# Interface mutations in a minibinder against a Pseudomonas DUF3077 protein

The starting design was a 93-residue minibinder that laid its first and third helices against a largely helical surface of the target, a DUF3077 domain-containing protein from Pseudomonas. All structures and binding outcomes described here were computed, not measured.

Target sequence: MNRPLPTMQELAAEAEFQMLAAIDVLNWLSVLAGAIQLDHLHNSGRGASYLAQLAQYLSDTDSGGVRLAMEQFKELSESAPQNAEVPNPGAEAEGAQ

Starting binder sequence: DDEDDWKEFADIIIEIIKLVKELRKALKKSKNKKHKKAIKEFVKGLMEDLKKLAKIPIFKKIAKELVKYLISIFGDSYPEYKKEFEKLLKEID

Here is the predicted structure of the unmutated complex.
Amino acid sequence: MNRPLPTMQELAAEAEFQMLAAIDVLNWLSVLAGAIQLDHLHNSGRGASYLAQLAQYLSDTDSGGVRLAMEQFKELSESAPQNAEVPNPGAEAEGAQ
Amino acid sequence: DDEDDWKEFADIIIEIIKLVKELRKALKKSKNKKHKKAIKEFVKGLMEDLKKLAKIPIFKKIAKELVKYLISIFGDSYPEYKKEFEKLLKEID
Repeated sequence: MNRPLPTMQELAAEAEFQMLAAIDVLNWLSVLAGAIQLDHLHNSGRGASYLAQLAQYLSDTDSGGVRLAMEQFKELSESAPQNAEVPNPGAEAEGAQ
Repeated sequence: DDEDDWKEFADIIIEIIKLVKELRKALKKSKNKKHKKAIKEFVKGLMEDLKKLAKIPIFKKIAKELVKYLISIFGDSYPEYKKEFEKLLKEID
């Protein structure tokens, strides 16, 4: 039952997911920047501090998943042979060394 | 009043962010039938939130840009949902 390590496919999928989540955060920050501009134009800046705090919150809360994926790739990079060539293409499960 | 609109904006944006996070998790696991039902529910919630945002005139442009962003999330892999948001985009105009 104990499946300790992700496969490369699982790690790549998690990295893609975290990159998409990071792209979403960039979109949210863009929206909030536009809202801050509207706040200054139409609301005398009364909401800018709150909107900026929300932007900070989003940046802080989304970094954890990306950092975890980065750490997993770092472990794989440090344990993998550099530019290793596999004599049997596609046979990693059958006896690749 | 103006302050109420900005509080409503913030509440709507926070809910949209939450729904998009859950949508991404469900799209990652879309093979499961349980996740397909969840995707429908998240899409419905997003449609409702974007309609509410678009009814506030100062935020109409932001609502349109968010709809365009959601269209890009689905791309060609989920044409039924992409089409729903494309219809919403025209209704906001």

At one end of binder helix 1, Trp6 and Phe9 covered a patch around target Ala35 and Leu51. Binder Ile16, Ile17 and Val20 gathered around target Trp28, and binder Lys21, Arg24 and Lys28 formed salt bridges. From helix 3, Ile62, Leu66 and Tyr69 lined the target between Asp24 and Ala35. Each step mutated the best binder so far, termed the reference, and was compared with it.

## Step 1

The predicted effect of mutating isoleucine 17 to valine, arginine 24 to isoleucine and isoleucine 62 to leucine was strongly detrimental. No reliable pose emerged. Binder Ile24 could not replace the salt bridge to target Asp24, and Val17 offered less bulk to target Trp28 and Leu58, so either may have contributed.

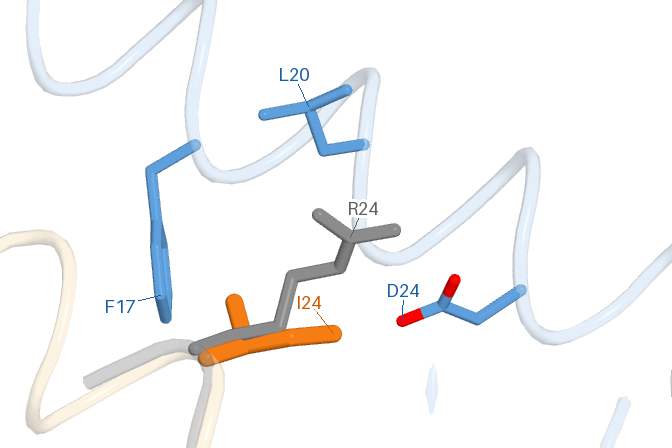
Arginine 24 (gray) to isoleucine (orange), overlaid on the reference pose, with target Phe17, Leu20 and Asp24 (blue). Here and below, any dashes link polar atoms that lie close in one sampled model; the discussion ignores those that don't recur across predictions.

## Step 2

With isoleucine 14 to leucine, isoleucine 17 to tryptophan and arginine 24 to asparagine, predicted affinity fell sharply. The binder could not be placed with confidence. Its Trp17 may have crowded target Trp28, while its short, neutral Asn24 could not form a salt bridge with target Asp24.

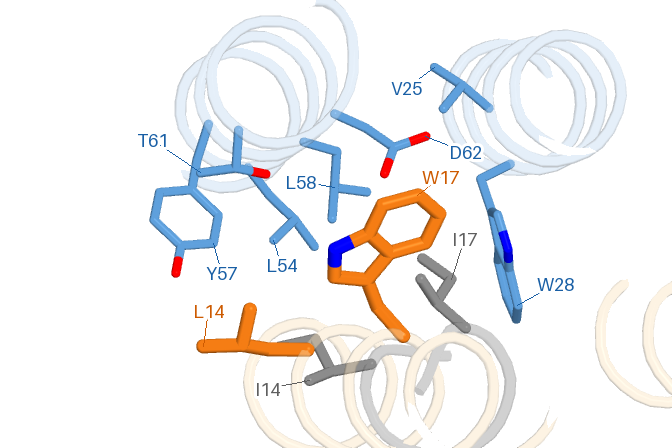
Isoleucine 17 to tryptophan and isoleucine 14 to leucine, with target Trp28, Leu54 and Leu58.

## Step 3

Mutating phenylalanine 9 to methionine, isoleucine 16 to glutamate and lysine 21 to arginine greatly reduced modelled affinity. The pose became uncertain. Placing a carboxylate where binder Ile16 had covered target Trp28 was a plausible cause, although it was not tested alone.

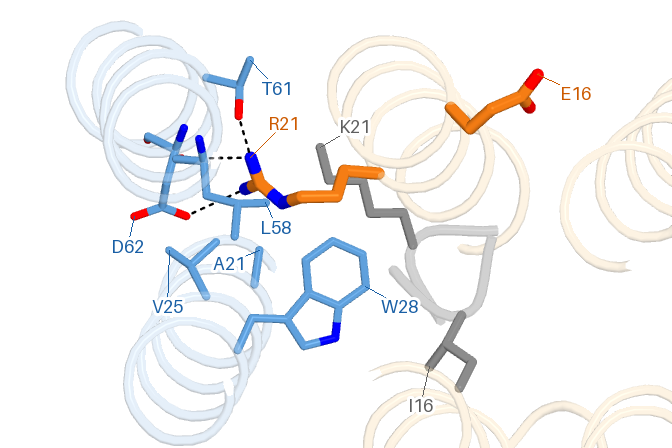
Lysine 21 to arginine and isoleucine 16 to glutamate, with target Trp28 and Asp62.

## Step 4

The effect of arginine 24 to tyrosine on computed binding was severely detrimental. Binder Arg24 had lain against target Leu20 and paired with target Asp24, whereas the mutant had no dependable pose. The site therefore appeared to favor a long, flexible side chain ending in a positive charge.

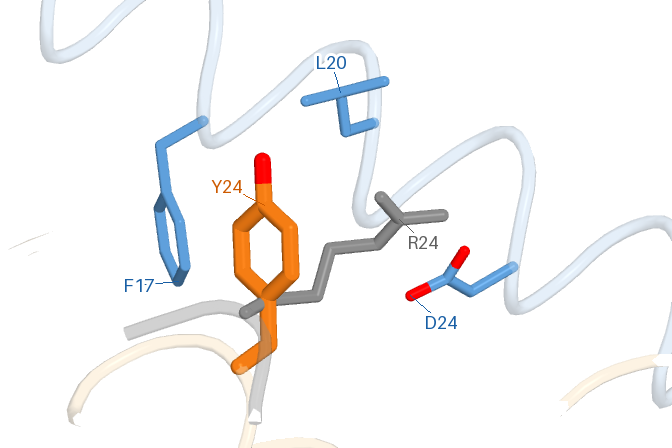
Arginine 24 to tyrosine, with target Phe17, Leu20 and Asp24.

## Step 5

With tryptophan 6 to tyrosine, phenylalanine 9 to tryptophan and alanine 10 to valine, expected affinity dropped steeply. No well-defined complex was obtained. The indole of binder Trp9 may have been too large for the space at target Ala35 and Leu51, but the mutations could not be judged separately.

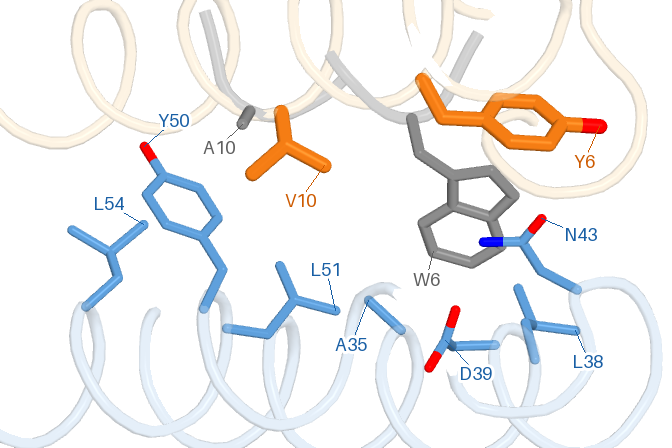
Tryptophan 6 to tyrosine and alanine 10 to valine, overlaid on the reference pose, with target Leu38, Tyr50 and Leu51.

## Step 6

The tryptophan 6 to phenylalanine mutation enhanced predicted affinity. The smaller ring retained target Leu38, Asp39 and Asn43 but released Ala35 and Leu51. Binder Glu3 gained a backbone hydrogen bond to target Asn43, and binder Phe9 reached target Val31, suggesting that helix 1 had settled more favorably. This variant became the reference.

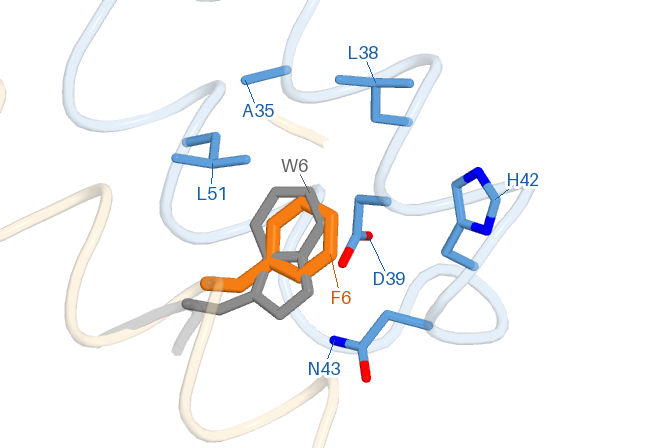
Tryptophan 6 to phenylalanine, with target Leu38, Asp39 and Asn43.

## Step 7

Mutating phenylalanine 9 to glutamine, arginine 24 to asparagine and leucine 66 to tyrosine was highly unfavorable for modelled binding. No credible pose remained. The mutations removed the charge facing target Asp24 and put polar groups where the binder had covered target Trp28, Val31 and Leu51, and either change could have been costly.

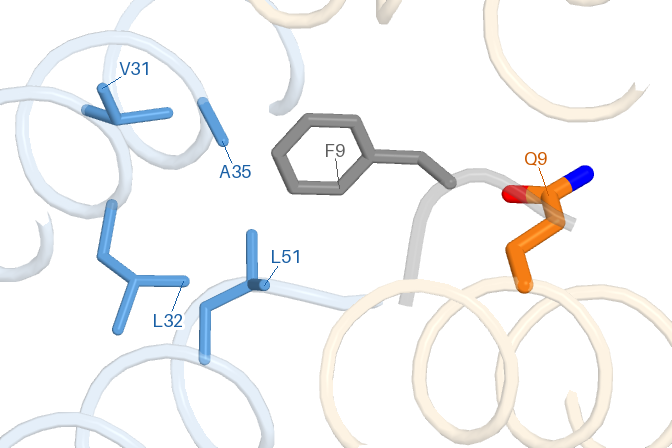
Phenylalanine 9 to glutamine, with target Val31, Ala35 and Leu51.

## Step 8

With isoleucine 16 to phenylalanine, computed affinity fell. Isoleucine had rested on target Trp28, which the new ring only grazed. Binder Lys21 gained contact with that tryptophan, but binder Leu66 lost it, and binder Tyr69 lost its hydrogen bond to the target Asp24 backbone. Shape apparently mattered here as well as hydrophobicity.

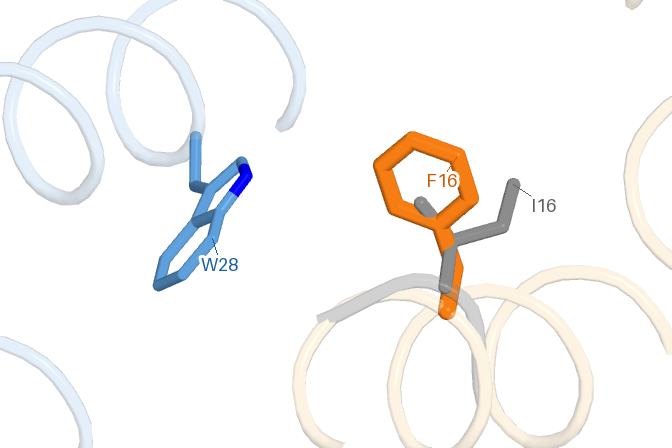
Isoleucine 16 to phenylalanine, with target Trp28.

## Step 9

Together, alanine 10 to valine, lysine 28 to arginine and leucine 70 to phenylalanine enhanced predicted affinity. Binder Val10 extended beyond target Tyr50 to Leu51 and Leu54. Binder Arg28 kept the salt bridge to target Glu14 and the contact with target Phe17, and binder Phe70 reached target Trp28, where leucine had made no steady contact.

Added nonpolar packing may have outweighed the contacts lost from binder Ile14 and Ile17 to target Leu54 and Leu58, respectively. No mutation was isolated, and all three were carried into the new reference.

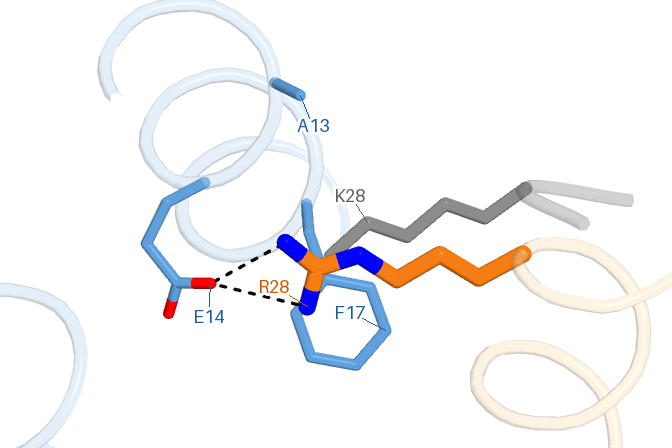
Lysine 28 to arginine, with target Ala13, Glu14 and Phe17.

## Step 10

The computed effect of glutamate 3 to phenylalanine, isoleucine 16 to valine and leucine 66 to aspartate was strongly detrimental. The binder's placement was unresolved. Its Leu66 had covered target Trp28 and Val31, where burying a charged aspartate would probably be costly.

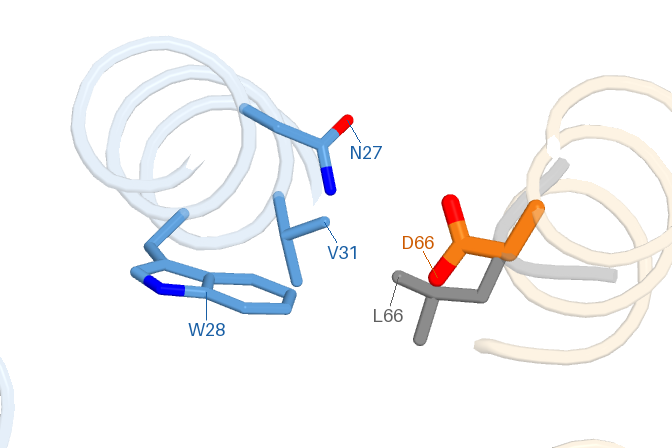
Leucine 66 to aspartate, overlaid on the reference pose, with target Asn27, Trp28 and Val31.

## Step 11

With phenylalanine 59 to methionine, leucine 66 to valine and tyrosine 69 to lysine, modelled affinity fell far below that of the reference. No trustworthy pose was found. Binder Tyr69 had lain against target Ile23 and Asn27 while hydrogen bonding to Asp24, a dual role that lysine probably could not fill. The other mutations may also have weakened nonpolar packing.

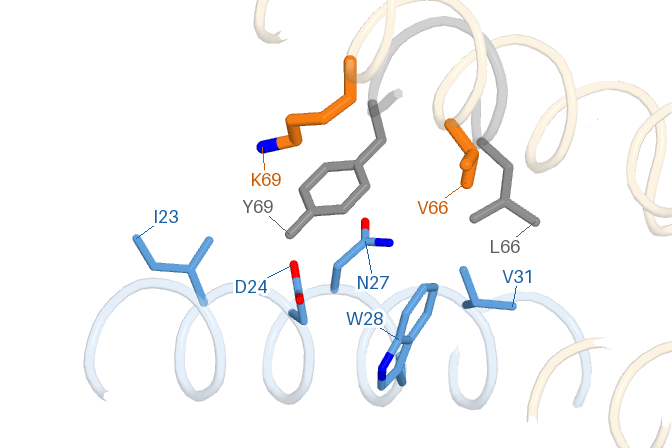
Tyrosine 69 to lysine and leucine 66 to valine, overlaid on the reference pose, with target Asp24, Asn27 and Trp28.

## Step 12

The aspartate 2 to asparagine mutation was approximately neutral for predicted affinity. Aspartate had only brushed target His42 and Asn43, whereas asparagine settled against Asn43. Packing was lost between binder Arg24 and target Asp24, and between binder Phe70 and target Trp28. The reference was retained.

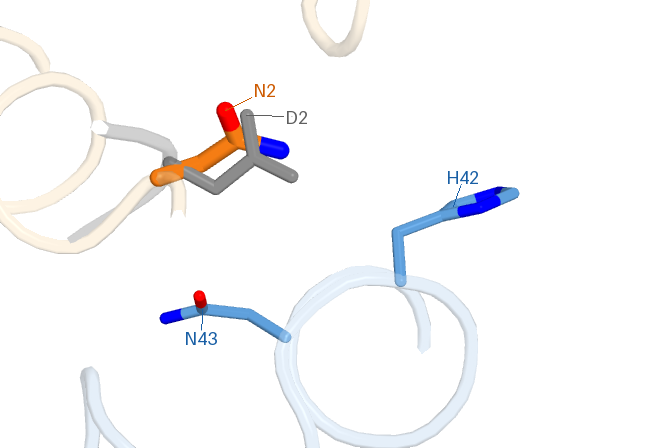
Aspartate 2 to asparagine, with target His42 and Asn43.

## Step 13

The effect of glutamate 3 to aspartate on computed binding was essentially neutral. The residue traded contact with target Tyr50 for a hydrogen bond to target Asn43 and a salt bridge with target Arg46. Competition with water may have limited their value, and the mutation was not kept.

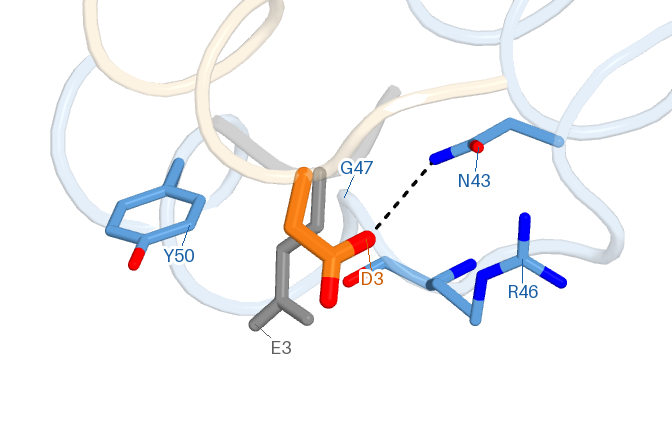
Glutamate 3 to aspartate, with target Asn43, Arg46 and Tyr50.

## Step 14

With aspartate 1 to serine, phenylalanine 6 to tryptophan and arginine 28 to lysine, expected affinity stayed about where it was. Binder position 1 still made no steady contact, Trp6 added target Ala35, and Lys28 preserved the salt bridge to target Glu14. The earlier advantage of binder Phe6 thus seemed to depend on the surrounding sequence. The reference was unchanged.

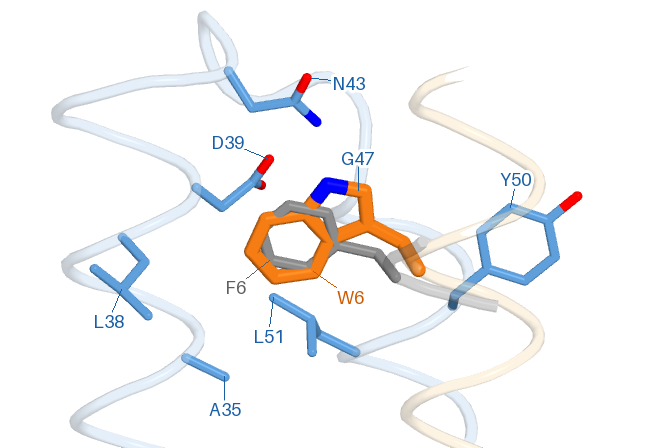
Phenylalanine 6 to tryptophan, with target Ala35, Leu38 and Leu51.

## Step 15

The isoleucine 58 to leucine mutation was roughly neutral for modelled affinity. Both isomers met target Leu38 and His42 from a binder loop, suggesting that branching mattered little there. Isoleucine was retained.

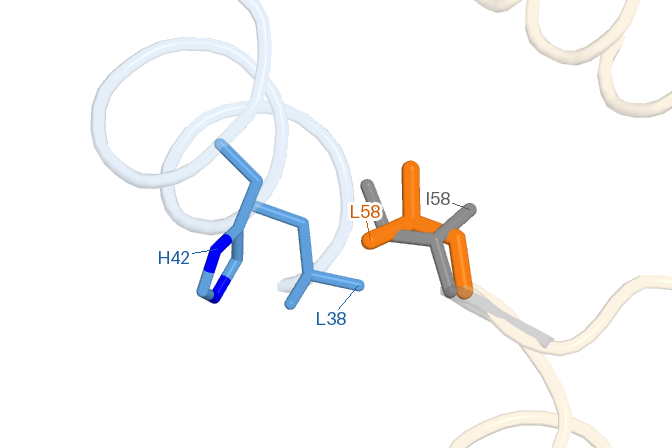
Isoleucine 58 to leucine, with target Leu38 and His42.

## Step 16

The predicted effect of aspartate 2 to asparagine, valine 20 to threonine and isoleucine 58 to leucine was close to neutral. Binder Asn2 hydrogen bonded to the target His42 backbone, Leu58 kept the loop's contacts, and Thr20, similar to valine in shape, stayed on target Trp28. The packing losses of step 12 recurred, and nothing was carried forward.

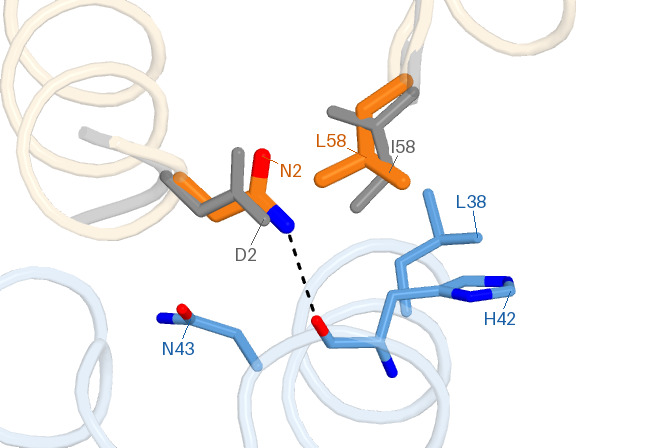
Isoleucine 58 to leucine and aspartate 2 to asparagine, with target Leu38, His42 and Asn43.

## Step 17

With phenylalanine 6 to asparagine, valine 10 to phenylalanine and isoleucine 17 to glutamine, computed affinity fell sharply. Binder Asn6 gave up target Leu38, Asp39, Asn43 and Leu51, and binder Phe10 exchanged target Leu51 for Gln53. Binder Gln17 left target Trp28 and Tyr57 for Leu58 and a hydrogen bond to Thr61. The new contacts apparently could not offset the lost hydrophobic packing.

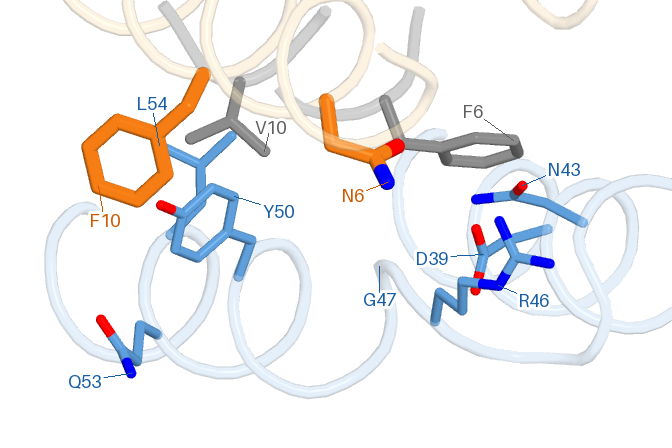
Phenylalanine 6 to asparagine and valine 10 to phenylalanine, with target Gly47, Tyr50 and Gln53.

## Step 18

The isoleucine 58 to phenylalanine mutation left predicted affinity about the same. The ring kept target His42 but lost Leu38, and binder Phe70 parted from target Trp28, suggesting that neither lost contact was essential. The mutation was not adopted.

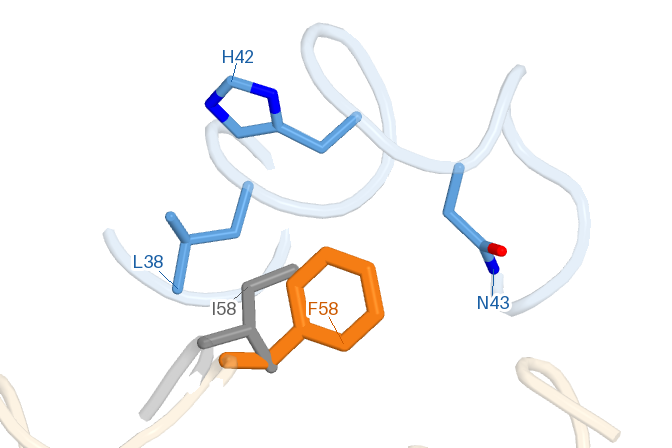
Isoleucine 58 to phenylalanine, with target Leu38, His42 and Asn43.

## Final design and target preferences

The best design came from step 9 and was predicted to bind far better than the start. It carried tryptophan 6 to phenylalanine, alanine 10 to valine, lysine 28 to arginine and leucine 70 to phenylalanine.

Final binder sequence: DDEDDFKEFVDIIIEIIKLVKELRKALRKSKNKKHKKAIKEFVKGLMEDLKKLAKIPIFKKIAKELVKYFISIFGDSYPEYKKEFEKLLKEID

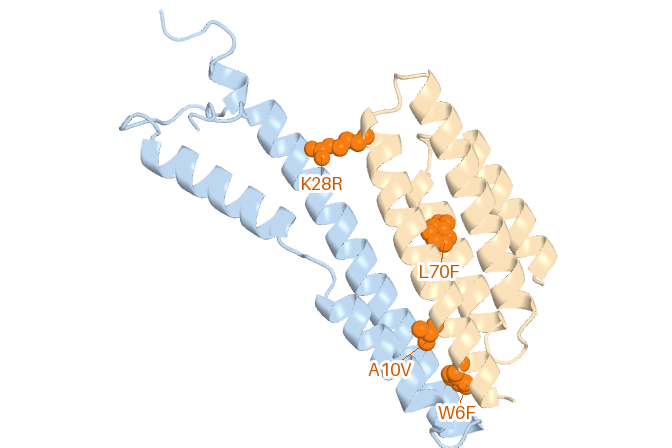
The final complex, with the target pale blue, the binder pale orange and side chains that differ from the start as orange spheres.

The predictions favored a continuous nonpolar binder face. Aromatic residues at positions 6 and 9 and valine at 10 covered the region around target Leu38 and Leu51, while Ile16, Ile17, Val20 and Leu66 enclosed target Trp28. Beside this face, the favored designs had Arg24 and Tyr69 engaging target Asp24, and either arginine or lysine at binder position 28 pairing with target Glu14. Binder positions 2, 3 and 20 tolerated conservative changes, and 58 accepted other hydrophobic residues.

Single mutations argued against tyrosine at binder position 24 and phenylalanine at 16. Combined mutations suggested, less directly, avoiding other uncharged residues at 24, the loss of Tyr69, tryptophan at 9 or 17, and charged or strongly polar side chains at 6, 9, 16, 17 and 66.